Client: The target is an SRPBCC family protein from Bacteroidota.

Target sequence: MSNTNYFKELQIAVSPNVVFKVITTEIDKWWTVHSNVANKLNDRLTVRFGETTVKEMLITELEENQNLTWKVTKAFIDIKELSKKDEWVNTEIKWTIKATDKGSQINFVHIGLTSEFECYNACKGGWNFFLNSLKQYLETGKGNPYIPE

Starting binder: NSEDDDKEIRELIPELRELIEEGGDKLSPDLIEFARMVLRRAEKNEVNADQLYNVIEMLRDLLNR

Computed backbone of the complex, before any changes:
């Protein structure tokens, strides 16, 4: 087995259409307030954290309520310890949403984000935090997005 | 947050505070700002223990290189 892409499976107590709507139109409720709606093929999503950290994604695949792919086209991750600040560029973030008896299952894969990346531990920590934020928002109406001071 | 979660959060807050202090001049301002945001929310019972633990583990890894 080679290095494994970052992966998370989430069980969510709401239906796939709610999950899809939140991931595409309410990113500011769970990830960062410095974000925009991106809900159609070829839409661009820009997300910012702090003064300088930015990521831009293109929607390259979209099947309503089922599948969504973000292709990372620009990235600058301003962590002092990173000699490489753009490692997300050309990686892909894939969301798969399946109906379950109690709501939805989300399969989240960040293709290219492996332990070979310098940023892996920082980015794993970030995804762990914000995917938990997504689940909280979906299930309670309150998330933990990044909000600047 | 549940009562058990609230207890775990209270036990983890001092550790996060110490890591933020240790990291303040060693880690990037953006990362420290994020960690301070998480600390403030933990003090208001607005994050769960898993979220707090994840940030703590991230900071430990970056500081123990």
């Amino acid at each position: 087995m080679s290095n494994t892409n970052y992966f998370k499976e989430l069980q969510i107590a709401v239906s796939p259409n709610v999950v899809f709507k939140v991931i595409t139109t309410e990113i500011d409720k769970w990830w960062t307030v410095h974000s925009n709606v991106a809900n159609k093929l070829n839409d661009r999503l820009t997300v910012r954290f702090g003064e300088t950290t930015v990521k831009e994604m293109l929607i390259t695949e979209l099947e309503e309520n089922q599948n969504l792919t973000w292709k990372v086209t620009k990235a600058f991750i301003d962590i002092k310890e990173l000699s490489k600040k753009d490692e997300w560029v050309n990686t892909e973030i894939k969301w798969t949403i399946k109906a379950t008896d109690k709501g939805s299952q989300i399969n989240f894969v960040h293709i290219g984000l492996t332990s070979e990346f310098e940023c892996y531990n920082a980015c794993k920590g970030g995804w762990n935090f914000f995917l938990n934020s997504l689940k909280q928002y979906l299930e309670t109406g309150k998330g933990n997005p990044y909000i600047p001071e | 947050n549940s009562e058990d979660d609230d207890k775990e959060i209270r036990e983890l807050i001092p550790e996060l505070r110490e890591l933020i202090e240790e990291g303040g001049d060693k880690l990037s301002p953006d990362l420290i700002e994020f960690a301070r945001m998480v600390l403030r929310r933990a003090e208001k019972n607005e994050v769960n223990a898993d979220q707090l633990y994840n940030v703590i583990e991230m900071l430990r890894d970056l500081l123990n290189r």

Consultant: All structures and effects on binding here are computed predictions, not measurements.

Client: Tell me whether the V47L, Q51M mutant gains or loses affinity.

Consultant: It gains predicted affinity and becomes the baseline. Loop residue Leu47 keeps touching target Phe129 and reaches Asn144. In helix 3, Met51 gives up glutamine's hydrogen bonds but packs against target Phe129, Asn132, Ser133, Gln136 and Asn144. Broader nonpolar packing probably helps, though neither mutation is isolated.

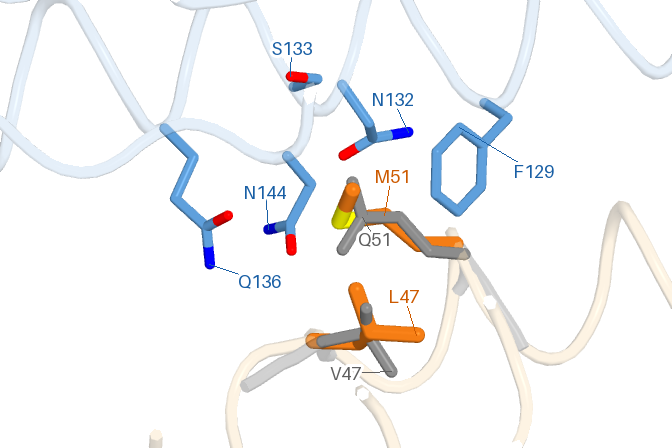
V47L and Q51M near target Phe129, Asn132 and Asn144, with old side chains gray, new ones orange and target residues blue. Only one of the repeated predictions is pictured each time, with dashes for its possible hydrogen bonds; a bond that most other predictions lack is treated as absent in the text.

Client: Suppose someone swaps in S28A. Is that an upgrade?

Consultant: No, a predicted downgrade, so Ser28 stays. Either residue in this loop touches target Ile79 and Lys80, so the contacts don't explain the loss.

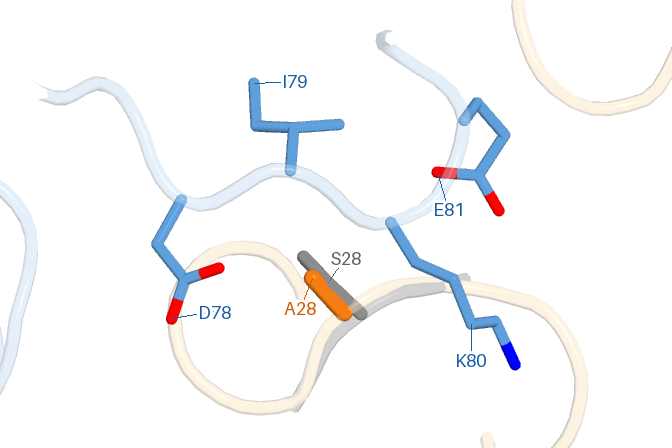
S28A beside target Ile79 and Lys80.

Client: D50E with I56V: good idea or bad idea?

Consultant: Good idea; predicted affinity rises, and both carry forward. In helix 3, Asp50 only grazes target Asn132, whereas the longer Glu50 hydrogen-bonds to it and forms a salt bridge with target Lys8. Position 56 has no steady contact either way, so Glu50 is the likelier, though unproven, contributor.

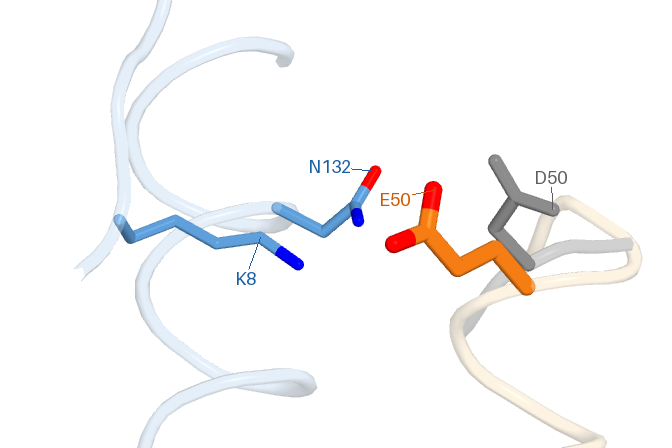
D50E with target Lys8 and Asn132.

Client: Does N54Y gain or lose affinity?

Consultant: It loses predicted affinity and is dropped. In helix 3, tyrosine still rests on target Asn128 but trades asparagine's hydrogen bond there for one to target Lys8. The ring may be too bulky this close to the target's helix.

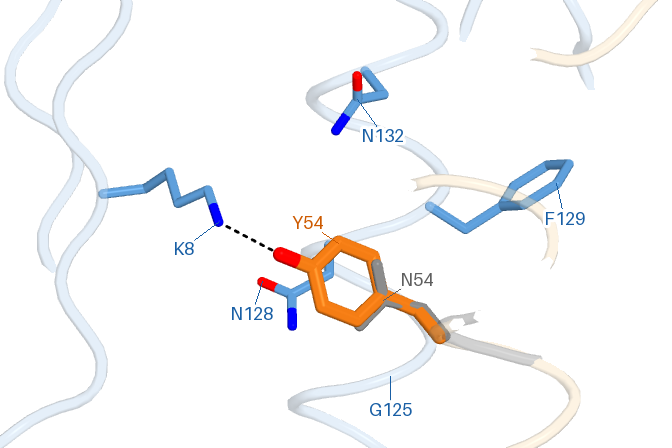
N54Y near target Lys8 and Asn128.

Client: Would D30L be an upgrade?

Consultant: Yes, a predicted upgrade, and the new baseline. In helix 2, Asp30 hydrogen-bonds to target Glu51 and Thr52 but sits near the like-charged Asp78. Leu30 instead nestles against target Phe49, Thr53, Ile79 and Tyr146, while binder Ser28 gains hydrogen bonds to target Lys80 and Glu81. Covering that largely hydrophobic patch and removing the repulsion plausibly both help.

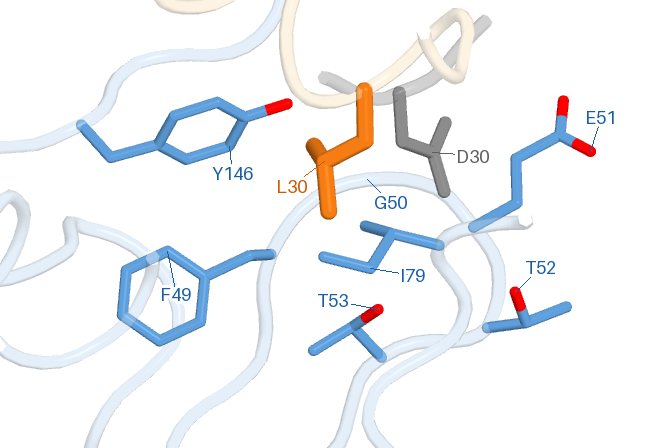
D30L among target Phe49, Thr53, Ile79 and Tyr146.

Client: Is L30S with R41S a good idea?

Consultant: A bad one; predicted binding drops sharply, and the baseline stands. Ser30 exchanges leucine's packing for a hydrogen bond to target Asp78's backbone. Further along helix 2, Ser41 touches target Phe129 but loses arginine's hydrogen bonds to Asn144 and Pro145. Either loss could be responsible.

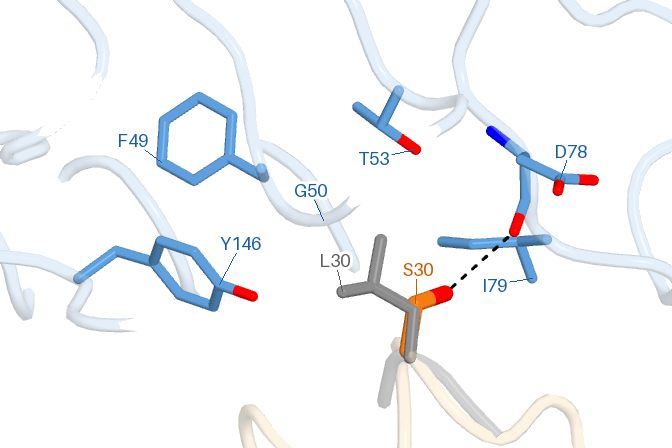
L30S near target Phe49, Asp78 and Ile79.

Client: Tell me which way V38F moves affinity.

Consultant: Far down in the prediction, so Val38 remains. Valine in helix 2 touches target Phe129, and phenylalanine adds Phe130. However, binder Phe34 shifts off target Phe129, and binder Leu30 loses target Tyr146. The larger ring seems to displace its neighbors.

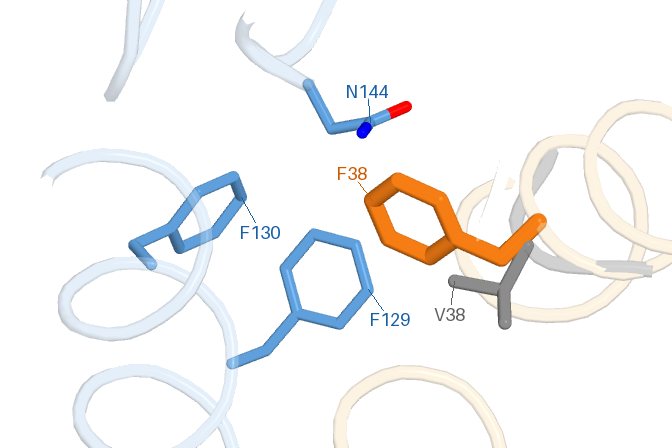
V38F against target Phe129 and Phe130.

Client: Suppose L27V and V38I go in together. An upgrade?

Consultant: No, a large predicted downgrade, and neither is kept. Loop residue Leu27 leans on target Glu81, which the shorter valine hardly reaches, and binder Ser28 loses hydrogen bonds. Ile38 still meets target Phe129, but binder Met37 no longer does. A loosened loop, crowding at 38, or both could explain it.

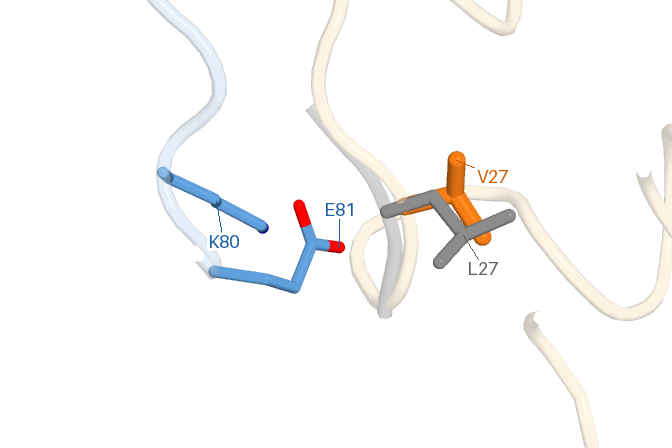
L27V near target Lys80 and Glu81.

Client: L27H plus L30D: good or bad for binding?

Consultant: Neither, really. Predicted binding holds steady, as does the baseline. His27 keeps the contact with target Glu81 and adds a hydrogen bond. Asp30, again near target Asp78, hydrogen-bonds along Glu51 to Thr53. Since leucine beat aspartate earlier, histidine may be compensating, but it isn't tested alone.

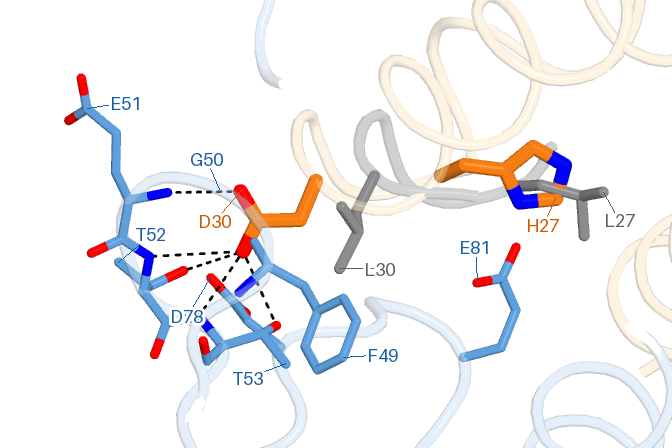
L27H and L30D with target Thr52, Thr53, Asp78 and Glu81.

Client: Does the E46Q mutant gain or lose?

Consultant: Neither; predicted affinity is essentially unchanged, and Glu46 stays. This loop residue keeps its backbone hydrogen bond to target Asn144 and loses one to Gln136. Its charge appears dispensable.

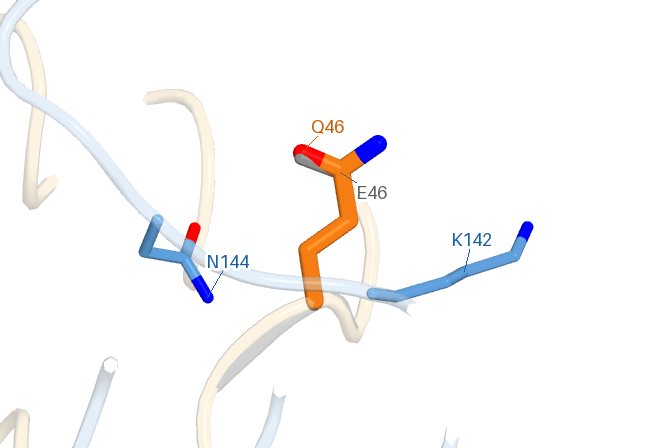
E46Q near target Lys142 and Asn144.

Client: Would swapping in K26E and M58Q improve binding?

Consultant: No, a predicted downgrade, so both are dropped. Position 26, in helix 1, bonds to target Lys80 through its backbone either way. In helix 3, Met58 covers target Ala122 and Gly125, while glutamine offers only a hydrogen bond to Ala122's backbone. Lost nonpolar cover is a plausible cause, though K26E may contribute.

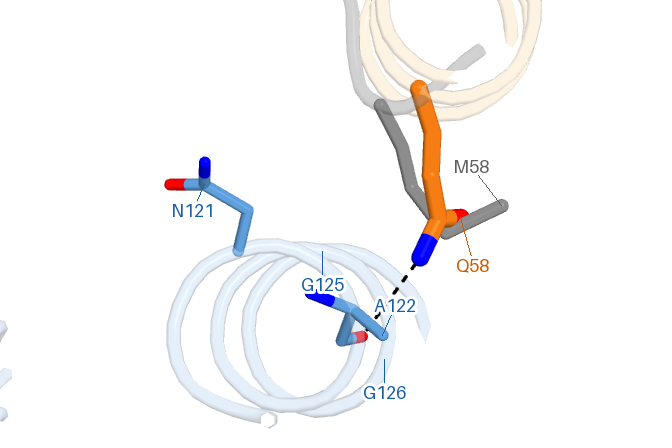
M58Q beside target Ala122 and Gly125.

Client: And N54A, good idea or bad?

Consultant: Good idea; predicted affinity rises, and it joins the baseline. Asn54 touches only target Asn128, whereas alanine fits against Gly125, Asn128 and Phe129. Binder Leu62 also reaches target Glu81. Given tyrosine's result, a small side chain probably lets the helices sit closer.

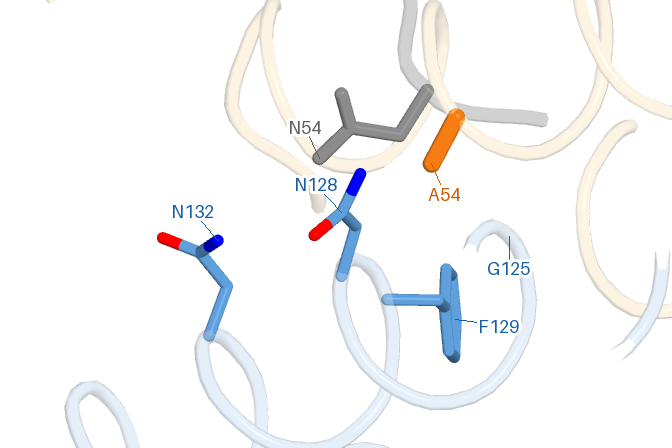
N54A against target Gly125, Asn128 and Phe129.

Client: Tell me whether F34L gains or loses affinity.

Consultant: Neither, by prediction, so Phe34 is retained. In helix 2, leucine leaves target Phe129 and Phe130 for Tyr146. One hydrophobic contact apparently substitutes for another.

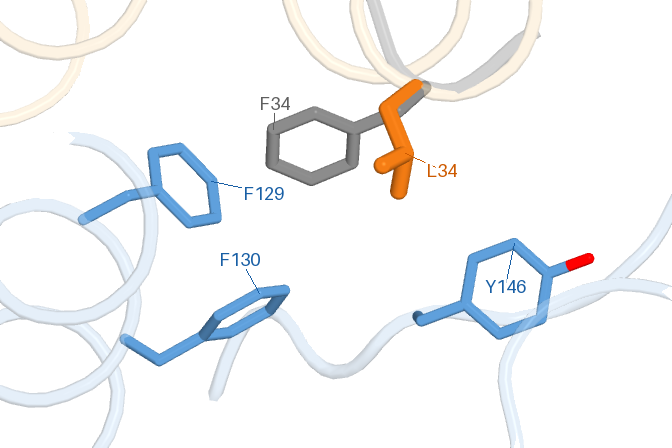
F34L among target Phe129, Phe130 and Tyr146.

Client: Suppose we take E33W with M51V. Is that an upgrade?

Consultant: No, a steep predicted downgrade; the baseline holds. In helix 2, Trp33 lies against target Phe130, Pro145 and Tyr146, sacrificing glutamate's hydrogen bonds to Tyr146 and Glu149. Val51 touches target Asn128 and Phe129 but lacks methionine's reach to Asn132, Ser133, Gln136 and Asn144. The blame can't be divided.

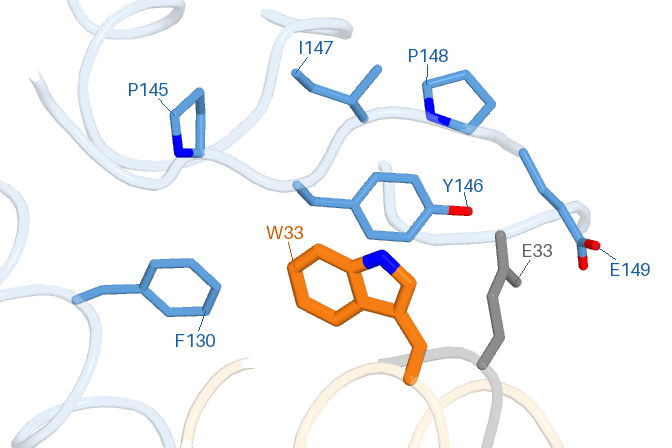
E33W near target Phe130, Pro145, Tyr146 and Glu149.

Client: Is D61K good or bad for binding?

Consultant: Neither; predicted binding holds, and Asp61 stays. Late in helix 3, lysine still touches target Asn121 but loses aspartate's hydrogen bond. That bond and the charge seem to matter little.

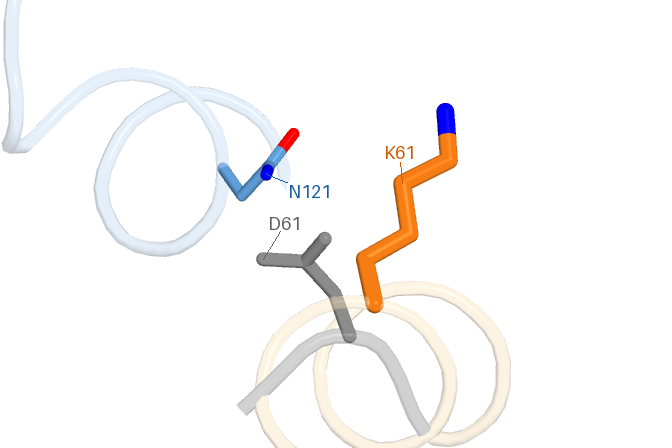
D61K beside target Asn121.

Client: Does L31I raise or lower affinity?

Consultant: Predicted affinity is about the same, so Leu31 stays. Both isomers contact target Ile79 from helix 2, suggesting either shape fits.

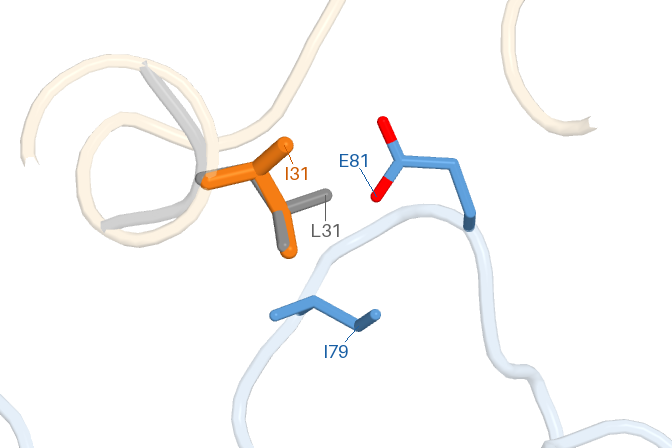
L31I near target Ile79 and Glu81.

Client: Would K44R be an upgrade?

Consultant: More of a wash in the prediction, and it isn't adopted. Neither positive side chain at this helix 2 position makes steady contact with the target.

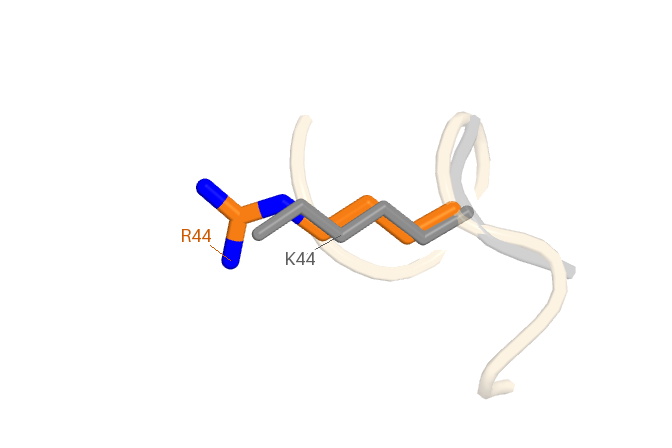
K44R, with no target residue close enough to draw.

Client: L31I and D61K together: good idea or bad?

Consultant: Neither; predicted binding stays level, as with each alone, and the baseline remains. Ile31 keeps its contact with target Ile79, and Lys61 again touches target Asn121 without the hydrogen bond.

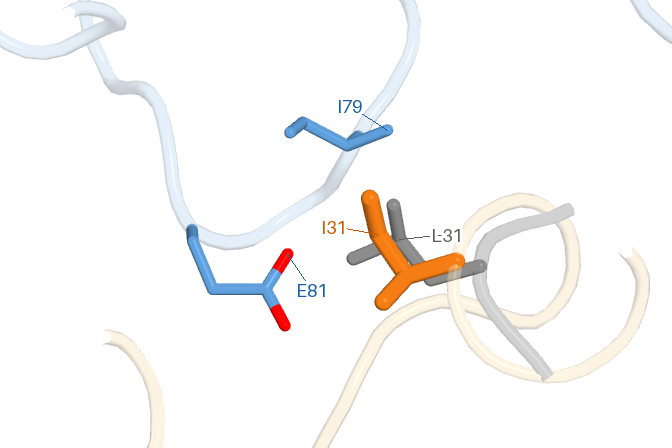
L31I, from the double mutant, near target Ile79 and Glu81.

Client: Which design is best overall?

Consultant: The one carrying D30L, V47L, D50E, Q51M, N54A and I56V. It is predicted to bind far better than the start, with a confidently modelled interface.

Final binder: NSEDDDKEIRELIPELRELIEEGGDKLSPLLIEFARMVLRRAEKNELNAEMLYAVVEMLRDLLNR

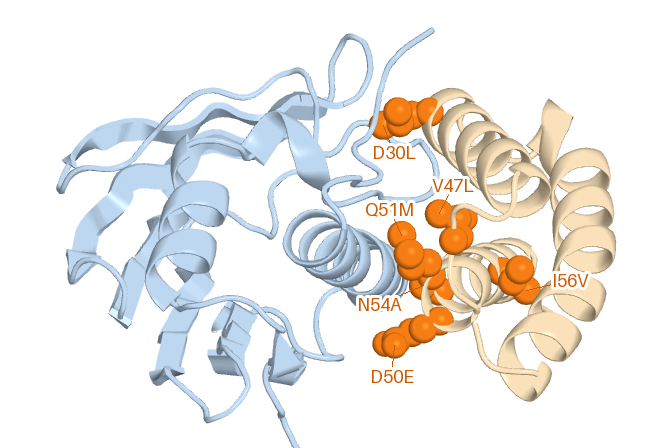
The final complex, with the target pale blue, the binder pale orange and side chains that differ from the start as orange spheres.

Client: What does this target want from a binder?

Consultant: The predictions favor well-fitted nonpolar side chains around target Phe129, from binder Phe34, Met37, Val38, Leu47, Met51, Ala54 and Val55. Size matters: small at 54, modest at 38 and probably long at 51. Binder Leu30 suits the patch around target Phe49, Ile79 and Tyr146, and Met58 covers target Ala122 and Gly125.

Around that core, the favored design keeps polar partners: Ser28 for target Lys80 and Glu81, Glu33 for Tyr146, Arg41 for Asn144 and Pro145, and Glu50 for Lys8 and Asn132. The last three are changed only in paired mutations, so their individual worth is less certain. Binder positions 31, 34, 44, 46 and 61 tolerate the substitutions tried.

The predictions argue against aromatic bulk at 38 or 54 and alanine at 28. More tentatively, they discourage shortening the side chains at 27, 41 or 51, serine at 30, tryptophan at 33 and a polar residue at 58.